Editing a nanobody against a Hymenobacter antitoxin domain

The target is an antitoxin VbhA domain-containing protein from an unclassified Hymenobacter, possibly just one domain of it. The site combines helical surfaces with a loop at the start of the chain.

Target sequence: MASPEFTPFPPDLPPAERQARLKRQSHVTWGVAIATIAGAAPSPIVLDALQGYIDGEQSLEDLMALYNPSEADTQALAATVRREKFTR

The binder is a nanobody (VHH) with this starting sequence: QVQLQESGGGLVQTGGSLRLSCKASGRFFSTDDVAWSRQAPGKQREFVASIDSDGTITYYSGSVKGRFTVSRDNAKETVYLQMNDLKPEDSAVYYCAALELEEEGDQVIGLDYWGRGTQVTVSS

This is the structural model for those sequences.
Amino acid sequence: MASPEFTPFPPDLPPAERQARLKRQSHVTWGVAIATIAGAAPSPIVLDALQGYIDGEQSLEDLMALYNPSEADTQALAATVRREKFTR
Amino acid sequence: QVQLQESGGGLVQTGGSLRLSCKASGRFFSTDDVAWSRQAPGKQREFVASIDSDGTITYYSGSVKGRFTVSRDNAKETVYLQMNDLKPEDSAVYYCAALELEEEGDQVIGLDYWGRGTQVTVSS
Repeated sequence: MASPEFTPFPPDLPPAERQARLKRQSHVTWGVAIATIAGAAPSPIVLDALQGYIDGEQSLEDLMALYNPSEADTQALAATVRREKFTR
Repeated sequence: QVQLQESGGGLVQTGGSLRLSCKASGRFFSTDDVAWSRQAPGKQREFVASIDSDGTITYYSGSVKGRFTVSRDNAKETVYLQMNDLKPEDSAVYYCAALELEEEGDQVIGLDYWGRGTQVTVSS
């Protein structure tokens, strides 16, 4: 099994923000896994976008507006959105 | 290591129903999210349905929504896929996979385990 590796957190990240990034990363890891199970592993471009979501620099709403959800390489983003909506 | 086994596949006529089961051996299944996928000959594997560890959150692909229902019975360590109103395009090998999320330092990683698959054939 291969999970993508995301950028390590800055060493002085406040504890509350560290926990928030771990939560967002859990949504992304789920979404990537679901897409990979479906045979639609995300492209590097989509992985970079998901890194921005983890870092708090991009909302999932903004990312969905930038990508065509019918494209195979966006399945990880769509699955991440579904997970975030239901694990709040 | 988790071993998954699907069962319940078979031959059924268009409009019929089948229920697939996915069981784990070697560990508790109740802490894992589970997904069903399928693959027909010559086609890419596609996502079918998923269910979270306590059975509260489910997802379905558009092609099966309204016809398939995923559920789980954690006391029996079993996940089910109820397939109703089956169509020939549903014919495929169906796989279950378990997904465990783990924090490792600054990463959340996924560990996935697969079953061997069960054949579903829907005749016209």

Numbering is sequential along each chain, not by an antibody scheme. All structures and binding effects here are computed, and none is measured. Each mutant is made from the working design, the best so far, and compared with it. Edited residues always belong to the binder.

I109L changes Ile109 in CDR3, which rests against target Ser3. Does this mutant lose affinity for the target?

Prediction: No, affinity is preserved. Leucine only grazes target Ser3 and Thr29, and binder Asp33 loses its packing against target Trp30. The exact shape of this side chain seems to matter little. The working design is unchanged.

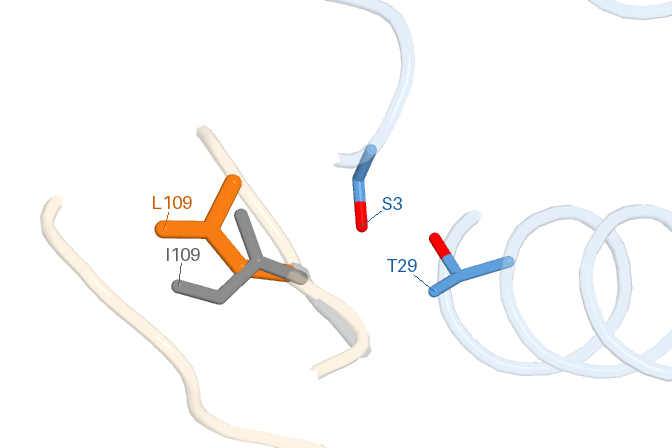
I109L near target Ser3 and Thr29, with the old side chain gray, the new one orange and target residues blue. Here and below, any dashes link polar atoms that lie close in one sampled model; the text follows the consensus of the predictions, so the two can differ.

Ile57 in CDR2 lies against target Phe86. After I57P, how well does the nanobody bind?

Prediction: Probably about as well as before. Proline hardly reaches Phe86, while binder Leu101 picks up target Ser26. Isoleucine's packing appears dispensable, but the edit is not kept.

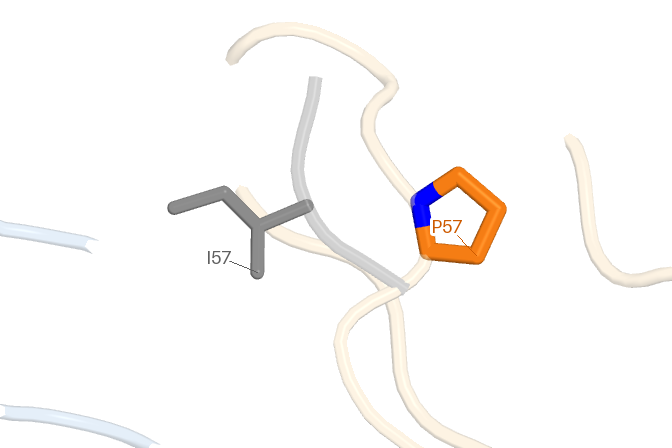
I57P, with the old binder laid onto the new pose and no target residue close enough to draw.

D106V replaces a CDR3 aspartate that forms a salt bridge with target Arg18, touches target Phe9 and hydrogen-bonds to its backbone. Its own backbone bonds to target Gln25. Is this mutant a worse binder than the working design?

Prediction: Yes, it binds worse. The model cannot place it reliably, so its contacts are unknown. Valine can supply neither the charge nor the side-chain hydrogen bond, a likely cause. Asp106 stays.

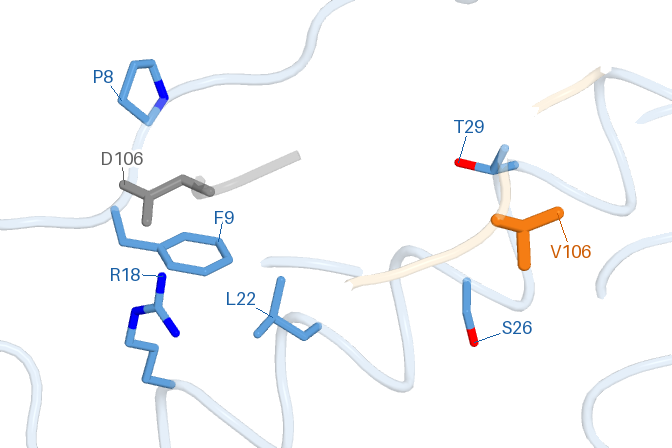
D106V laid onto the earlier design's pose, near target Phe9, Arg18 and Leu22.

Glu103 in CDR3 leans on target Leu22. Is E103Q an improvement or a regression in binding?

Prediction: An improvement. Glutamine keeps the Leu22 contact, although binder Asp106 loses its hydrogen bond to the target's Phe9 backbone. No new contact explains the gain, but a neutral amide may sit more easily beside leucine than a charge does. E103Q joins the working design.

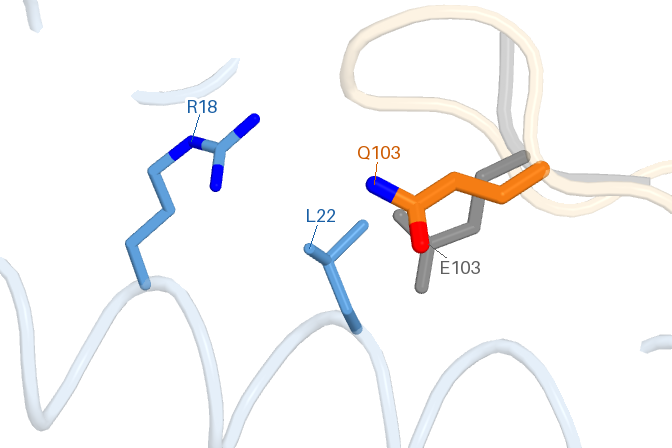
E103Q beside target Arg18 and Leu22.

I57N puts a polar side chain where isoleucine meets target Phe86. Does the mutant lose affinity?

Prediction: No, it gains affinity. Asparagine still touches Phe86. Binder Asp112 gains contact with target Met1, and binder Asp33 loses a hydrogen bond to target Trp30. These shifts give no clear reason, though the position evidently need not be hydrophobic. I57N is carried forward.

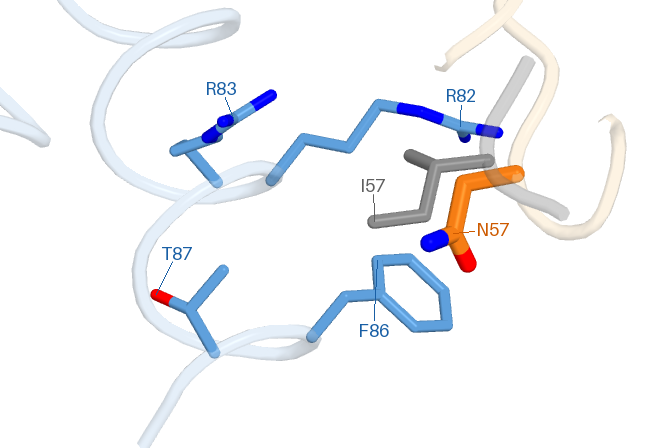
I57N near target Arg82, Arg83 and Phe86.

L99I+G110A+D112I alters CDR3, where Leu99 contacts target Trp30 and Ala33, the Gly110 backbone bonds to target Ser3, and Asp112 touches target Met1. How well does this mutant bind?

Prediction: Probably better than before. Ile99 keeps its partners and adds target Ile37, Ala110 retains the backbone bond, and Ile112 settles against target Ala33, Thr36 and Ile37. Binder Leu101 and Val108 lose their packing on target Thr29 and Leu22, respectively. Fuller coverage of a largely nonpolar helix face plausibly explains the gain, though no single edit can be credited. All three are kept.

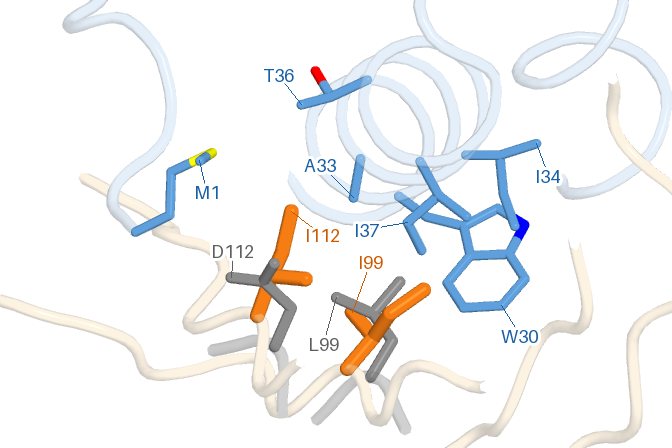
L99I and D112I near target Trp30, Ala33, Thr36 and Ile37.

In the working design, Asn57 now only brushes target Phe86, Glu100 has no lasting target contact, and Gln107 lies against target Phe6 and bonds to its backbone. Is N57S+E100L+Q107N a worse binder?

Prediction: Yes, it binds worse. Ser57 still brushes Phe86 and Leu100 finds no partner. The shorter Asn107 loses the hydrogen bond and only skims target Phe6 and Gln25. That is the most visible change, but any of the edits could be responsible. None is kept.

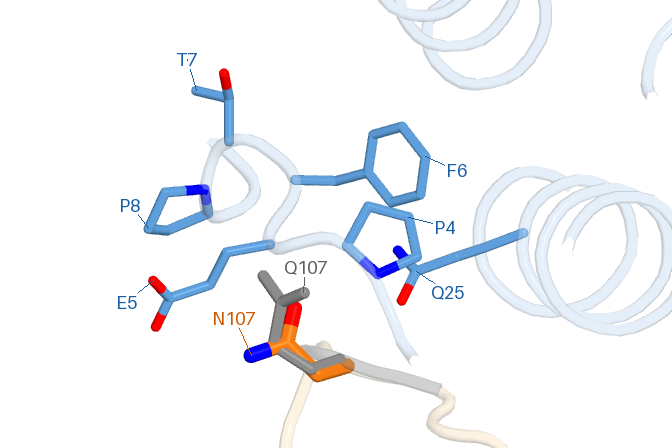
Q107N near target Glu5, Phe6 and Gln25.

A35L+Y59Q+I99Y changes Ala35 in CDR1, which touches target Ile37, Tyr59 in CDR2, which rests on target Phe86, and Ile99, which spans target Trp30, Ala33 and Ile37. Is it an improvement or a regression?

Prediction: A large regression. Leu35 still meets Ile37, and Gln59 trades Phe86 for a hydrogen bond to target Arg82. Tyr99 contacts and hydrogen-bonds to Trp30 but leaves Ala33 and Ile37. Binder Leu101 gains target Ser26, yet binder Arg45, Ala97 and Ile112 lose target Ala38, Ile37 and Ala33, respectively. Added bulk may wedge this snug face apart. The edits are dropped.

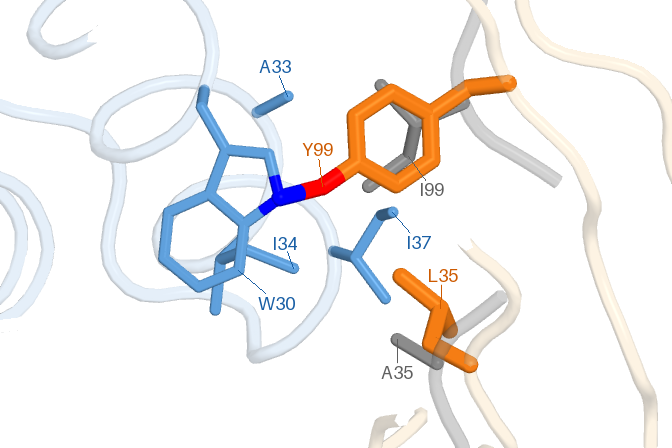
I99Y and A35L near target Trp30, Ala33, Ile34 and Ile37.

N57Y+Q107R+I109T replaces Asn57, lightly touching target Phe86, Gln107, bonded to target Phe6, and Ile109, grazing target Ser3 and Thr29. Does this mutant lose affinity?

Prediction: No, affinity is preserved. Tyr57 sits against Phe86, Thr109 meets Ser3, and binder Asp33 regains its hydrogen bond to target Trp30. Arg107 gives up Phe6 for faint contacts with target Glu5, Leu22 and Gln25. The changes may offset one another or each matter little. The working design stands.

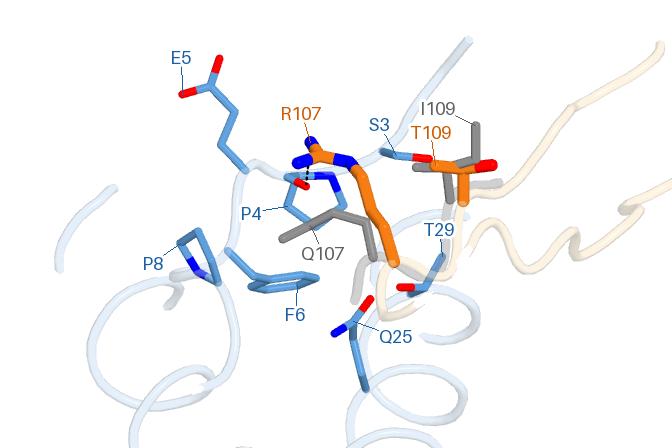
Q107R and I109T near target Ser3, Glu5, Phe6 and Gln25.

Q107T on its own removes the glutamine that touches and hydrogen-bonds to target Phe6. How well does the mutant bind?

Prediction: Probably about as well as before. Threonine only brushes target Leu22 and Gln25, while binder Asp106 adds packing against target Arg18. The bond to Phe6 appears expendable. The edit is not adopted here.

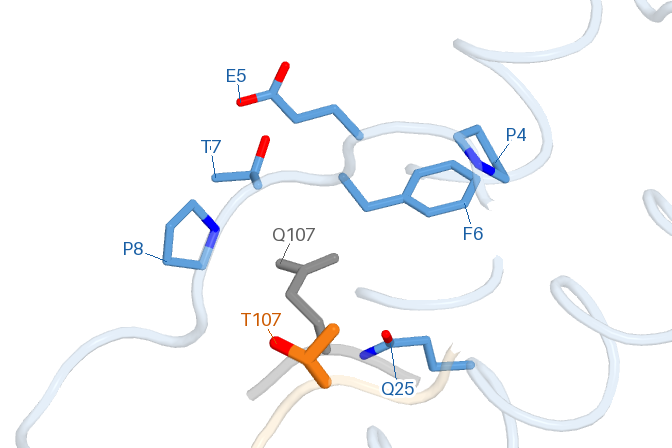
Q107T near target Phe6, Pro8 and Gln25.

N57S+Q107R+I109S again changes the binder residues facing target Phe86, Phe6 and Ser3, respectively. Is it a worse binder than the working design?

Prediction: No, it binds about the same. Ser57 contacts Phe86, Arg107 exchanges Phe6 for a salt bridge with target Glu5, and Ser109 grazes target Ser3 and Thr29. Binder Asp33 again bonds to target Trp30. The new salt bridge brings no net gain in this company, and nothing is kept.

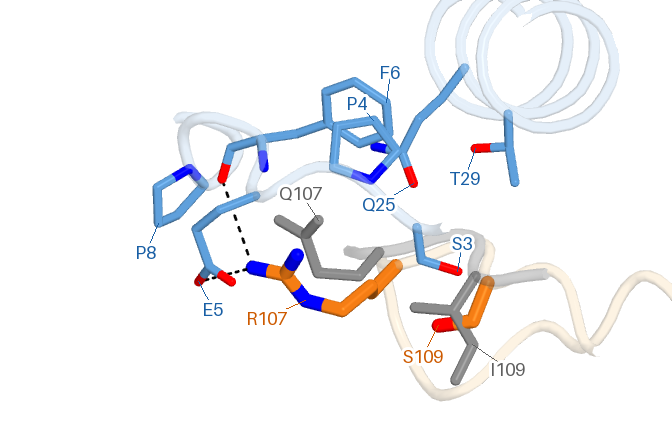
Q107R and I109S near target Ser3, Glu5 and Thr29.

Asp33 in CDR1 touches target Trp30 and forms a salt bridge with target Arg83. Is D33R an improvement or a regression?

Prediction: A regression. Arginine keeps the Trp30 contact but brings a positive charge close to Arg83. Turning attraction into repulsion is the likely cost. Asp33 stays.

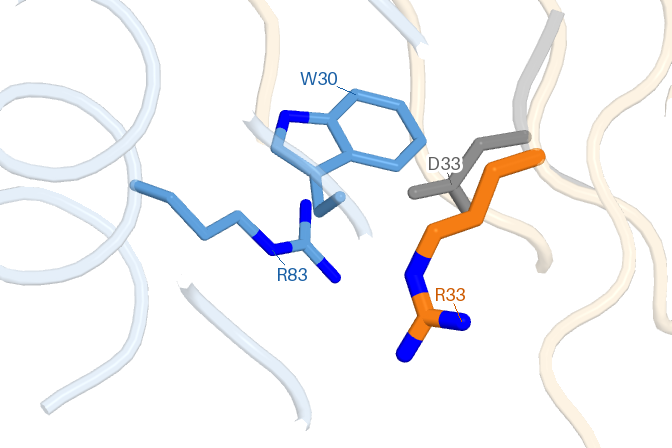
D33R beside target Trp30 and Arg83.

Phe28 in CDR1 makes no persistent contact with the target. Does the F28T mutant lose affinity?

Prediction: No, affinity is preserved. Threonine makes no such contact either, as suits a position outside the interface. The working design keeps Phe28.

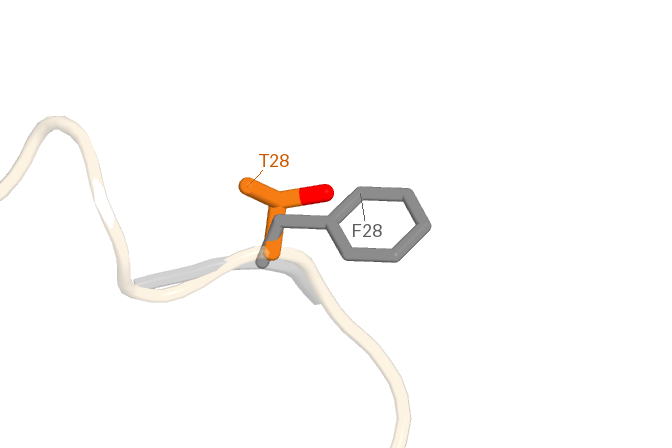
F28T, with no target residue close enough to draw.

I109V shortens the side chain that skims target Ser3 and Thr29. How well does this mutant bind?

Prediction: Probably about as well as before. Valine skims the same residues. Together with the leucine, threonine and serine mutants, this suggests that the side chain contributes little. Ile109 remains.

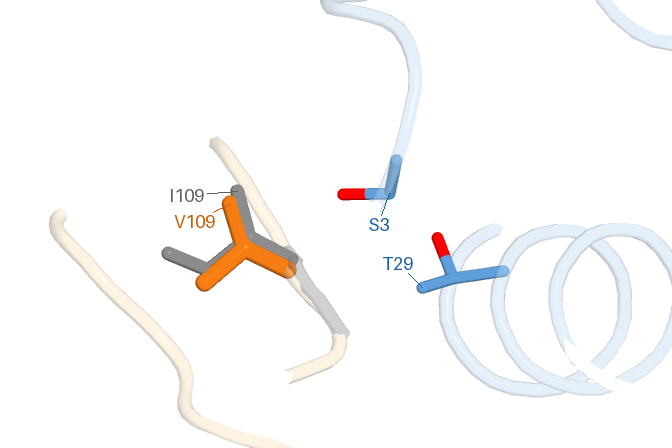
I109V near target Ser3 and Thr29.

L101Y+D106E+A110K enlarges three CDR3 residues. Leu101 lightly touches target Ser26, Thr29, Trp30 and Arg83, Asp106 engages target Phe9, Arg18 and Gln25, and the Ala110 backbone bonds to target Ser3. Is this a worse binder?

Prediction: Yes, it binds far worse. Tyr101 presses against Thr29 and Trp30. Glu106 keeps the salt bridge but lacks the bond to the Phe9 backbone. Lys110 loses the Ser3 bond and lies along target Thr29, Val32 and Ala33. Binder Tyr59 gains Trp30, while binder Gln103 and Val108 lose target Leu22 and Ser26, respectively. The larger side chains may together displace the loop. None is kept.

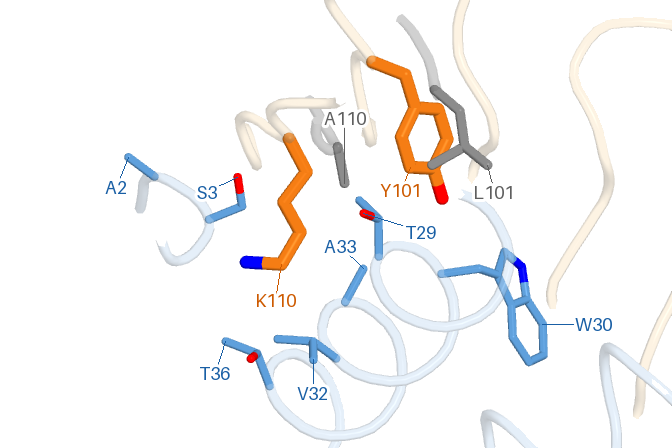
A110K and L101Y near target Ser3, Thr29, Trp30 and Ala33.

Val108 nestles against target Gln25, Ser26 and Thr29, with backbone bonds to Gln25 and Thr29. Ile112 covers target Ala33, Thr36 and Ile37. Is V108E+I112P an improvement or a regression?

Prediction: A large regression. Glu108 gains a hydrogen bond to Ser26 and holds Thr29 but loses Gln25. Pro112 leaves the helix and just reaches target Met1, and binder Ala35 loses target Ile37. A charge in a close-fitting spot and lost nonpolar packing could both contribute. Both edits are dropped.

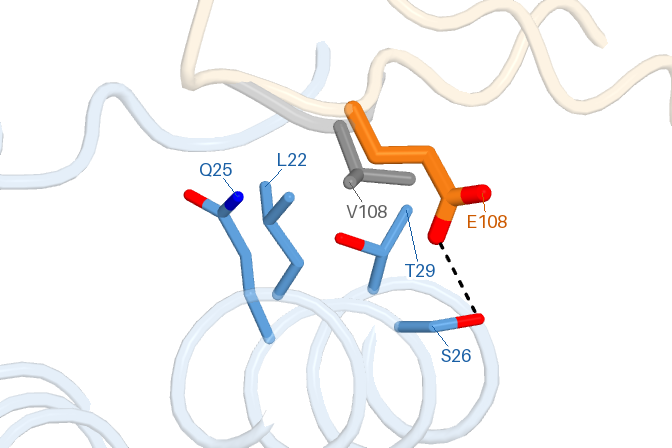
V108E near target Leu22, Gln25, Ser26 and Thr29.

D54S+Q107T changes Asp54 in CDR2, which has no stable target contact, and Gln107, which touches and bonds to target Phe6. Does the mutant lose affinity?

Prediction: No, it gains affinity. Ser54 also stays clear of the target, Thr107 rests on Phe6 without the hydrogen bond, and binder Val108 loses its packing against target Gln25. Q107T alone was predicted to be neutral, which points to D54S or the pairing, but the contacts do not explain the gain. Both edits enter the working design.

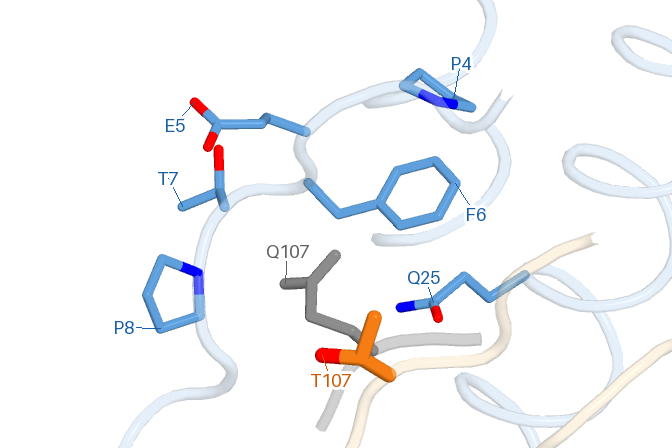
Q107T, from the D54S+Q107T mutant, near target Phe6, Pro8 and Gln25.

I112F puts an aromatic ring where isoleucine meets target Ala33, Thr36 and Ile37. How well does this mutant bind?

Prediction: Probably much less well than before. Phenylalanine touches target Met1 and Ala33 but misses Thr36 and Ile37. Binder Leu101 and Val108 regain target Thr29 and Gln25, respectively, while binder Ile109 loses target Ser3. Shape seems to matter as well as hydrophobicity, since neither proline nor phenylalanine reproduces isoleucine's fit. Ile112 stays.

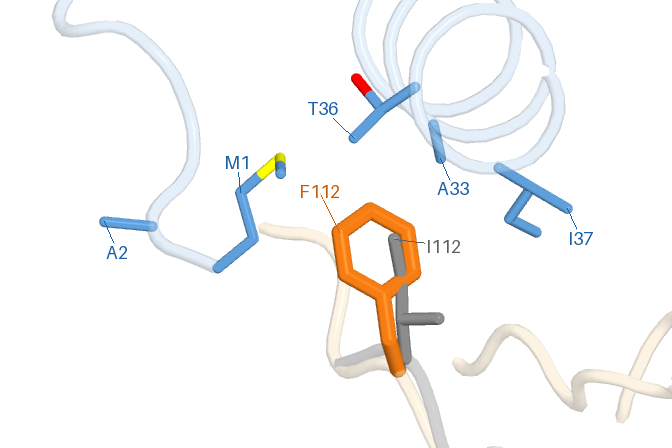
I112F near target Met1, Ala33, Thr36 and Ile37.

N57S, now alone, shortens the asparagine resting against target Phe86. Is this a worse binder than the working design?

Prediction: Yes, it binds worse. Serine still touches Phe86, but binder Ile99 loses target Trp30. The local contacts do not explain the drop, and an earlier combination containing N57S was predicted to be neutral, so its effect may depend on the other edits. Asn57 stays.

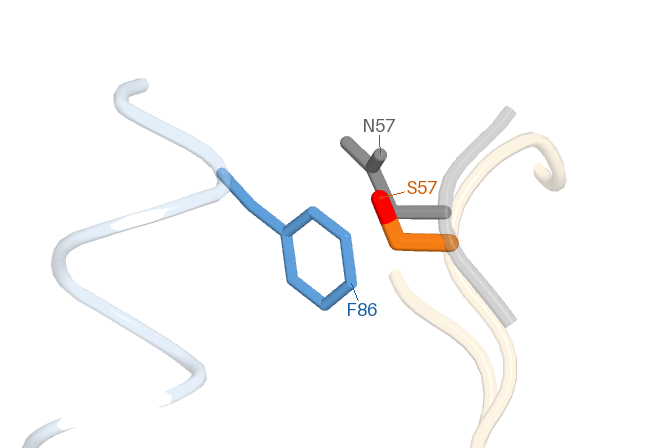
N57S beside target Phe86.

The best design overall carries D54S+I57N+L99I+E103Q+Q107T+G110A+D112I. It is predicted to bind far better than the start, with a confidently modelled interface.

Final sequence: QVQLQESGGGLVQTGGSLRLSCKASGRFFSTDDVAWSRQAPGKQREFVASIDSSGTNTYYSGSVKGRFTVSRDNAKETVYLQMNDLKPEDSAVYYCAAIELEQEGDTVIALIYWGRGTQVTVSS

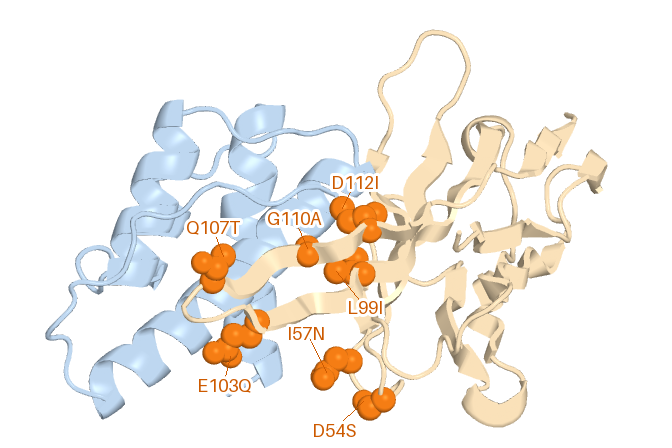
The whole final complex, with the target pale blue, the binder pale orange and side chains that differ from the start as orange spheres.

The predictions favor close, nonpolar coverage of the target helix from Trp30 to Ile37. Binder Ile99 and Ile112 supply branched aliphatic side chains there, surrounded by small Ala35, Ser37 and Ala97 and framework Phe47 and Trp114. Phenylalanine at 112 is strongly disfavored, as are combinations that add bulk at 35 and 99 or put proline at 112.

They also favor aspartate at binder positions 33 and 106, opposite target Arg83 and Arg18. Reversing the first charge or removing the second is best avoided. Compact Val108 and Ala110 accompany backbone bonds to target Gln25, Thr29 and Ser3, and combinations with long, charged residues at these positions are predicted to bind far worse.

At the edges, the predictions prefer neutral Gln103 against target Leu22 and Asn57 beside target Phe86, which binder Tyr59 also covers. Ser54 with Thr107 is favored for reasons the contacts leave open. Binder positions 28 and 109 tolerate every substitution tried alone, and 107 can do without its hydrogen bond.